User: How does this nanobody sit on its target, the archaeal small ribosomal subunit protein eS17?

Starting design: ELQLVESGGGLVQAGGSLTVSCAASGRNFSIYNLGWSRQAPGKERELVAGITSRGRTTYADSVKGRFTISRDNAKNTLYLQMNSLKPEDTAMYYCAATIAGKIRNLRLEDFSYWGQGTQVTVSG

Target: MGNVKPAYIKRLALELLEKFPDEFSKDFEKNKVLVTKLSTISTKNIRNRVAGYITRIVEDRKKENEEES

The predicted pose of the binder on its target:
Amino acid sequence: MGNVKPAYIKRLALELLEKFPDEFSKDFEKNKVLVTKLSTISTKNIRNRVAGYITRIVEDRKKENEEES
Amino acid sequence: ELQLVESGGGLVQAGGSLTVSCAASGRNFSIYNLGWSRQAPGKERELVAGITSRGRTTYADSVKGRFTISRDNAKNTLYLQMNSLKPEDTAMYYCAATIAGKIRNLRLEDFSYWGQGTQVTVSG
């Protein structure tokens, strides 16, 4: 359970988004459940950090798309 | 997973024009943000243009007004139209893809997938 680098969390989050592009949302609590259901990540702390990063990405993409319209 | 293959590079005279293309294979091309980078001999790779999944574009200052990035989601293809080419545009050009949300800052570390590159050489 050593130090987990932010780049590792980012990579895991992006892989989940690529596999399941329509499943995640802006809702962190729902995304936590989805990361647990859709991944084999065994460590709760890592799952929560992955879900947080996924939530941030979805929020950022939604904001950027709104600015384009 | 997305696989990227560039084409269309070649030799062109200064002041000329060239279009490079990037063919993507894999699922869900339309959800990716895409970009073009280049690497000249002896220099670090730099991003020159980006385009979001919704079509918003951004450009490095060195190519603004001369280069146009575009995408065709029906053909799974990314394009870079290069006009008014200069010898300093000589480089290997790479296409790139990411599902990450912001490409306005043109950061290399945000891209997950890269092609093998196509050489553009500008003479004169």

Reply: It lies across a mostly helical, acidic surface. Numbering each chain sequentially, binder Ile99 in CDR3 rests against target Leu14, Leu17 and Glu18. CDR1 meets target Glu18 and Pro21, CDR2 reaches the stretch from Glu64 to Glu68, and all three loops hydrogen-bond to target Arg61. All structures and outcomes here are computed, not measured.

User: In CDR3, Ala100 grazes target Leu14, Ile57 and Arg61, while Ser112 grazes Leu14 and Glu18. Does A100D with S112Y sacrifice binding strength?

Reply: No, predicted strength is preserved, and the start remains the incumbent. Asp100 forms a salt bridge with target Arg56, and Tyr112 leans on target Leu14. However, Asp100 also nears the like-charged target Asp60, and binder Asp110 loses its bridge to target Lys10, so gains and costs may cancel.

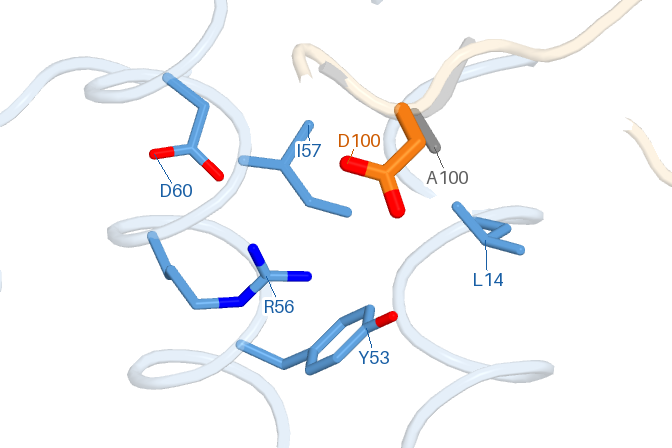
A100D, with the old side chain gray, the new one orange, and target Leu14, Tyr53, Arg56, Ile57 and Asp60 blue. Only one of the repeated predictions is pictured each time, with dashes for its possible hydrogen bonds; some don't hold up in repeat predictions, and the text doesn't count them.

User: Gly101 in CDR3 skims target Ile57, Asp60, Arg61 and Glu64. Would the G101I design outcompete the incumbent?

Reply: No, it is predicted to lose. Its placement is uncertain, but a branched side chain may not fit where glycine lets the loop approach the helix.

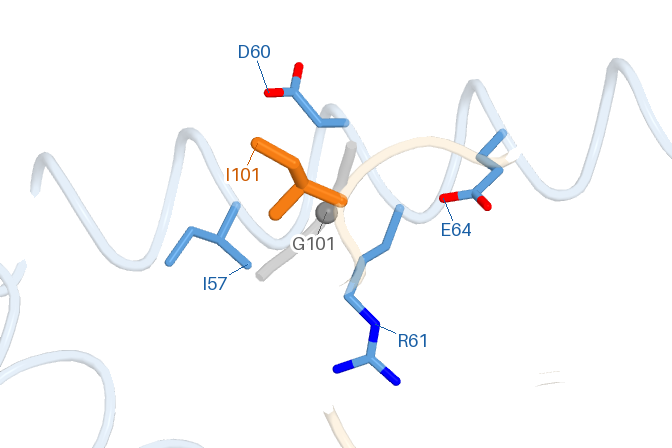
G101I beside target Ile57, Asp60, Arg61 and Glu64.

User: Binder Ile99 contacts target Leu14, Leu17 and Glu18, and its backbone bonds to Arg61. True or false: I99F would boost affinity.

Reply: False; predicted affinity goes down. No reliable bound structure emerges, though the rigid ring may be too wide for this patch.

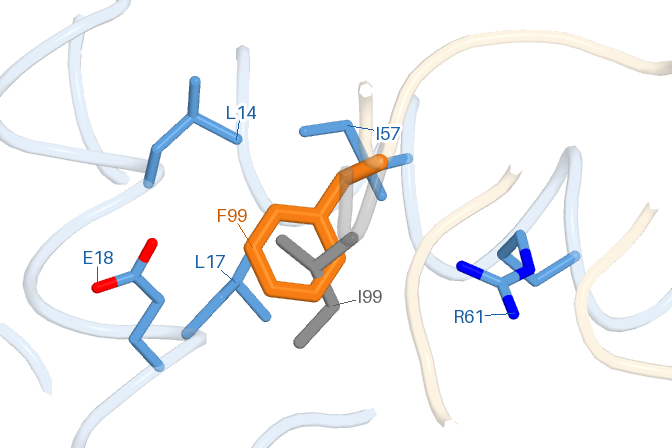
I99F among target Leu14, Leu17, Glu18, Ile57 and Arg61.

User: Would you expect A100I, replacing the alanine near target Leu14, Ile57 and Arg61, to destabilise the complex?

Reply: No, modelled stability stays about the same, so alanine remains. Ile100 only brushes target Lys10, Leu14, Tyr53 and Arg61, suggesting that its extra bulk buries little.

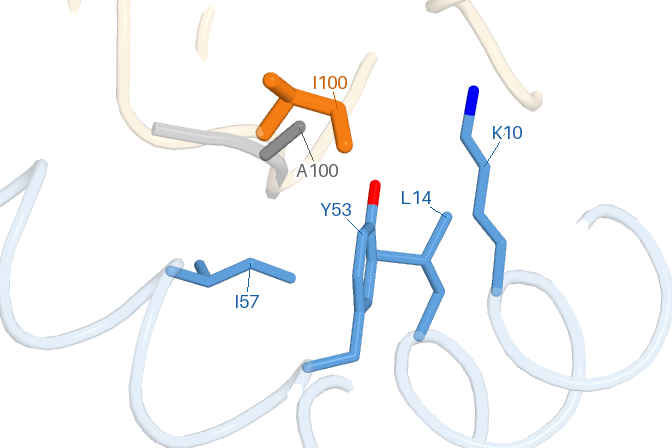
A100I with target Lys10, Leu14, Tyr53 and Ile57.

User: Lys102 in CDR3 lies against target Asp60. Does K102R sacrifice binding strength?

Reply: No, computed strength holds level, and the edit is not carried forward. Arg102 extends along target Asp60, Lys63 and Glu64 and forms a salt bridge with Glu67. Elsewhere, target Glu18 gains hydrogen bonds from binder Asn28 and Tyr32 but loses packing from Tyr113. Extra contacts need not mean a better design.

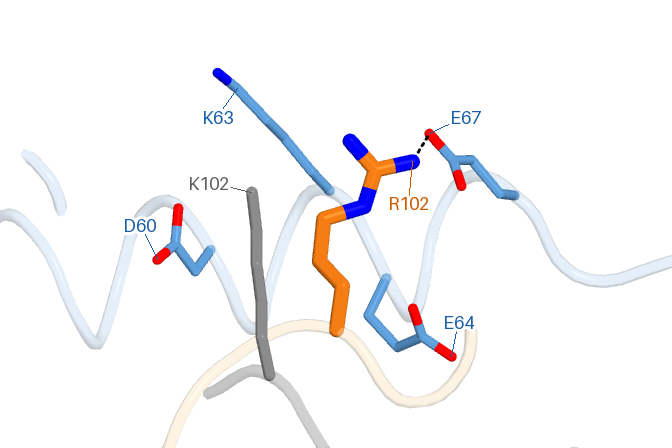
K102R alongside target Asp60, Lys63, Glu64 and Glu67.

User: Asn33 in CDR1 just reaches target Arg61. Would N33E outcompete the incumbent?

Reply: No, it is expected to lose, and its contacts cannot be assigned with confidence. Glutamate could pair with target Arg61, but nearby Glu64 may repel it.

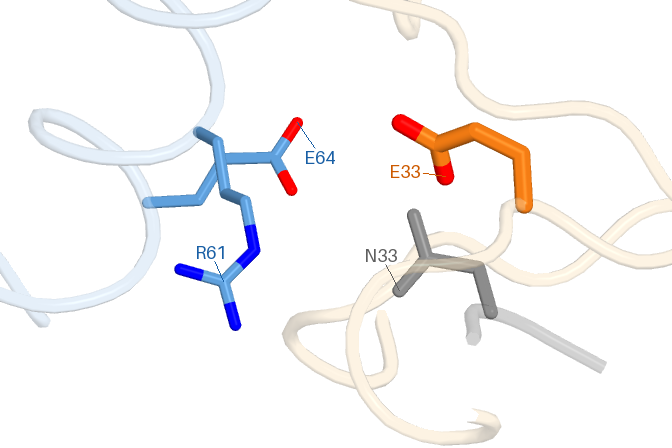
N33E near target Arg61 and Glu64.

User: Asp110 in CDR3 forms a salt bridge with target Lys10. True or false: D110N would boost affinity.

Reply: False; predicted affinity stays level, and the incumbent stands. Asn110 makes no consistent target contact, which suggests that the bridge contributes little.

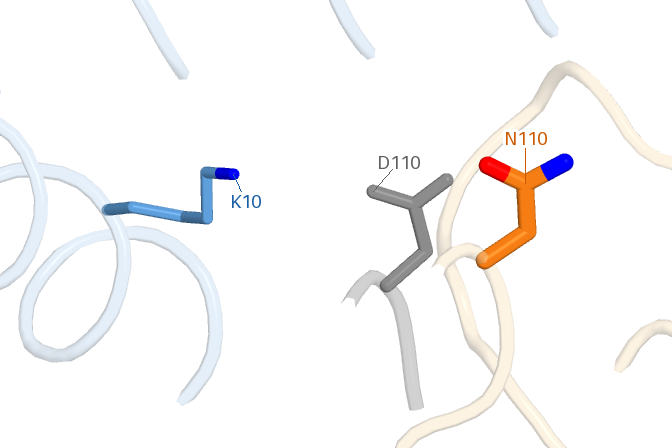
D110N and target Lys10.

User: Ile103 in CDR3 lightly touches target Glu64. Would you expect I103K to destabilise the complex?

Reply: Yes, the complex is predicted to be less stable, with no dependable geometry. So faint a contact does not explain the loss; perhaps isoleucine supports the loop's shape.

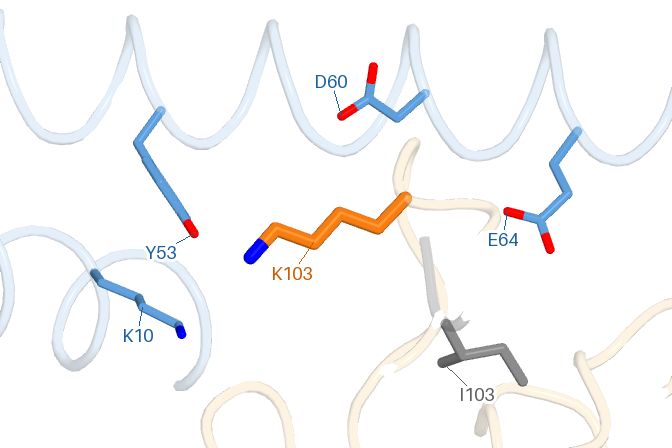
I103K laid onto the earlier design's pose, with target Lys10, Tyr53, Asp60 and Glu64.

User: Asn28 in CDR1 brushes target Glu18 and Pro21. Arg56 in CDR2 bonds to target Glu67's backbone and lies against Glu68 in a salt bridge. Does N28L with R56Q sacrifice binding strength?

Reply: Yes, predicted strength falls, and the binding arrangement is unclear. Removing a positive charge beside the target's acidic tail may hurt, but the effects of the two edits cannot be separated.

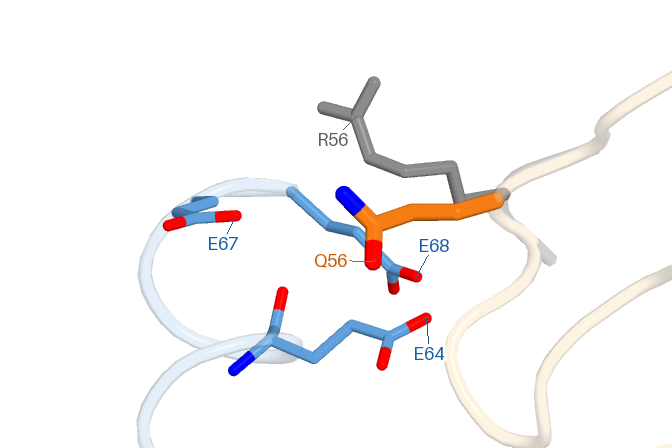
R56Q overlaid on the earlier design's pose, with target Glu64, Glu67 and Glu68.

User: Tyr32 in CDR1 rests on target Glu18. Would Y32R outcompete the incumbent?

Reply: No, the prediction is that it loses. Without a trustworthy structure the reason is tentative, but the ring's flat surface may matter more here than an opposite charge.

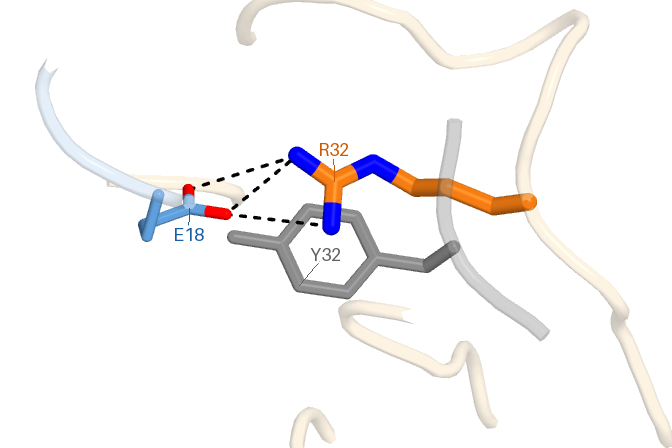
Y32R next to target Glu18.

User: Ile31 in CDR1 sits against target Pro21, with its backbone bonded to Arg61. True or false: I31M would boost affinity.

Reply: False; computed affinity drops. Where methionine settles is uncertain, but the stiffer, branched isoleucine may fit the proline better.

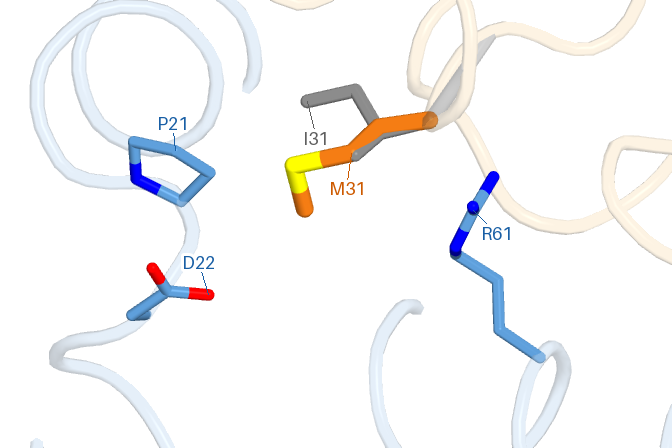
I31M placed on the earlier design's pose, with target Pro21, Asp22 and Arg61.

User: Would you expect R56Y, replacing the binder arginine that engages target Glu67 and Glu68, to destabilise the complex?

Reply: Yes, modelled stability falls. The new contacts are unresolved, but tyrosine cannot form the salt bridge, so positive charge probably matters here.

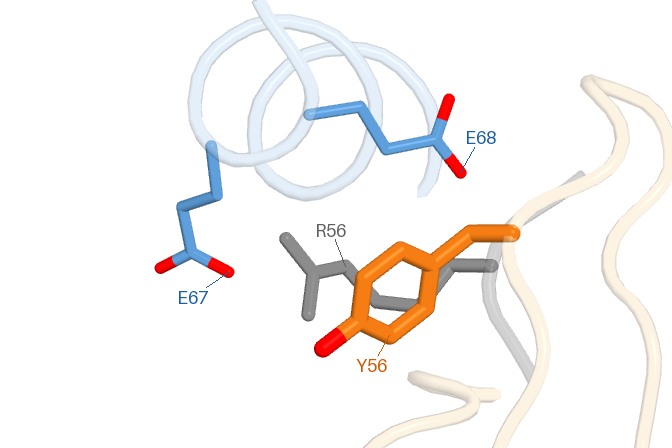
R56Y beside target Glu67 and Glu68.

User: Arg54 in CDR2 leans on target Asn65, and binder Ile99 meets target Leu14, Leu17, Glu18 and Arg61. Does R54Y with I99V sacrifice binding strength?

Reply: Yes, predicted strength is lost, and no clear placement emerges. Valine may fall short of the leucines, or tyrosine may suit Asn65 poorly; either edit could be responsible.

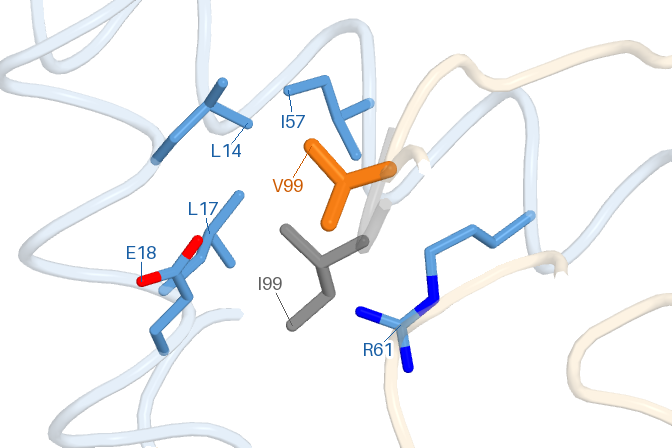
I99V with target Leu14, Leu17, Glu18, Ile57 and Arg61.

User: Binder Ser112 makes only glancing contact with target Leu14 and Glu18. Would S112M outcompete the incumbent?

Reply: Yes, it is predicted to, and it becomes the incumbent. Met112 nestles against both residues, while binder Ile99 gives up its packing on Leu14. Target Glu18 also gains hydrogen bonds from binder Tyr32 and the backbone of framework Glu1. A flexible, nonpolar chain probably covers surface that serine cannot reach.

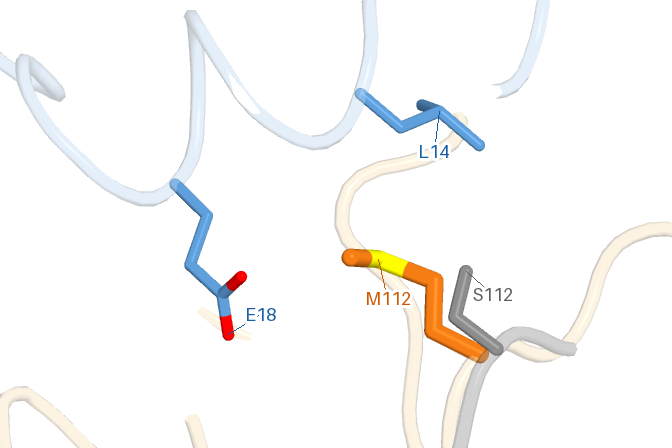
S112M near target Leu14 and Glu18.

User: Binder Arg56 now lies against target Glu64 and Glu68, forming a salt bridge with the latter. Tyr113 in CDR3 rests on target Glu18 and hydrogen-bonds to it. True or false: R56D with Y113F would boost affinity.

Reply: False; predicted affinity falls steeply, leaving no credible bound arrangement. Asp56 would put negative charge among glutamates, and Phe113 lacks the hydroxyl that bonds to Glu18. Both are plausible costs, in unknown proportion.

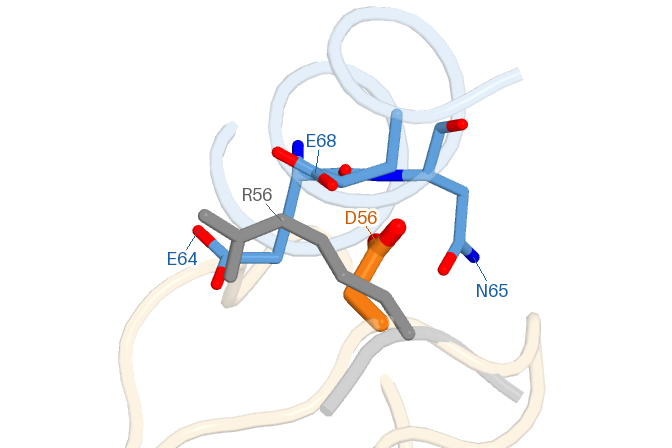
R56D superimposed on the earlier design's pose, with target Glu64, Asn65 and Glu68.

User: In the incumbent's CDR3, Arg104 only grazes target Glu64, and Glu109 grazes target Lys10. Would you expect R104Y with E109D to destabilise the complex?

Reply: No, the complex is predicted to be stabilised, and both edits join S112M in the incumbent. Tyr104 hydrogen-bonds to target Glu67, while Asp109 still only skims Lys10. The new bond may help, but neither edit is tested alone.

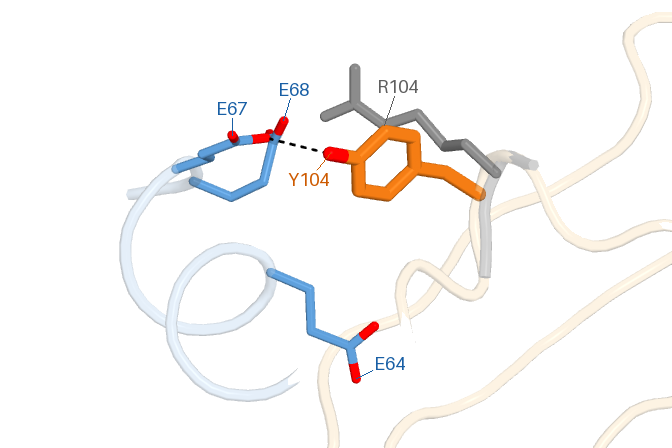
R104Y with target Glu64, Glu67 and Glu68.

User: Binder Ile99 now rests on target Leu17 and Glu18, with its backbone still bonded to Arg61. Does I99M sacrifice binding strength?

Reply: No, predicted strength improves, and the edit is kept. Met99 has the same partners, so contacts alone do not explain the gain. An unbranched, flexible chain may adapt to this patch better than isoleucine or phenylalanine.

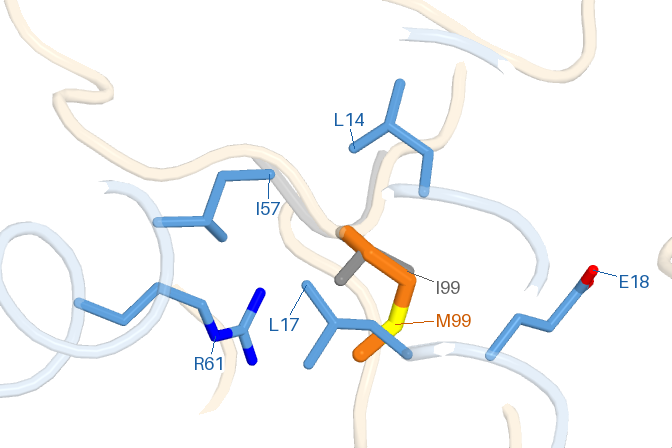
I99M among target Leu14, Leu17, Glu18, Ile57 and Arg61.

User: Which design is best overall?

Reply: The one carrying I99M, R104Y, E109D and S112M. It is predicted to bind far better than the start, with moderate confidence in the modelled interface.

Its sequence: ELQLVESGGGLVQAGGSLTVSCAASGRNFSIYNLGWSRQAPGKERELVAGITSRGRTTYADSVKGRFTISRDNAKNTLYLQMNSLKPEDTAMYYCAATMAGKIYNLRLDDFMYWGQGTQVTVSG

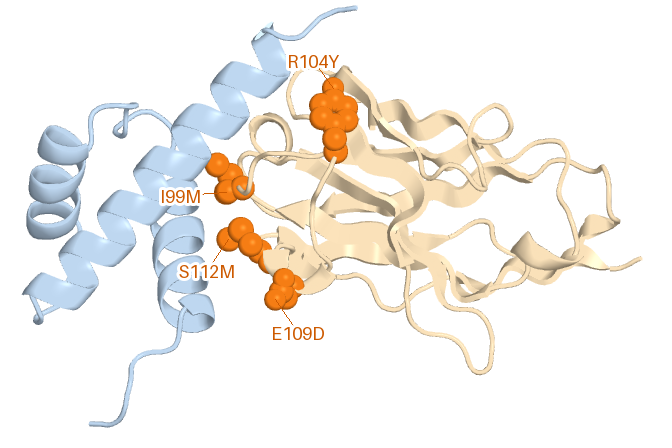
The whole final complex, with the target pale blue, the binder pale orange and side chains that differ from the start as orange spheres.

User: What does this target want from a binder?

Reply: The predictions favor flexible, nonpolar side chains over target Leu14, Leu17 and Glu18, supplied by binder Met99 and Met112. They also favor keeping binder Tyr32 and Tyr113, which both cover and hydrogen-bond to Glu18, and Ile31 against target Pro21. Target Arg61 is held by binder Ser53 and the backbones at 31 and 99.

Toward the target's acidic end, they favor binder Arg56, Asn33, Gly101 and Ile103. Tyr104 and Asp109 are favored as a pair, with Asp109 forming a salt bridge to target Lys10 in the final model. Binder positions 100, 102 and 110 tolerate the edits tried without improving.

They disfavor phenylalanine at 99, bulk at 101, methionine at 31, an acid at 33 and loss of the positive charge at 56. Acidic as this surface is, adding positive charge at 32 or 103 also lowers predicted affinity, so charge appears useful only where the side chain fits.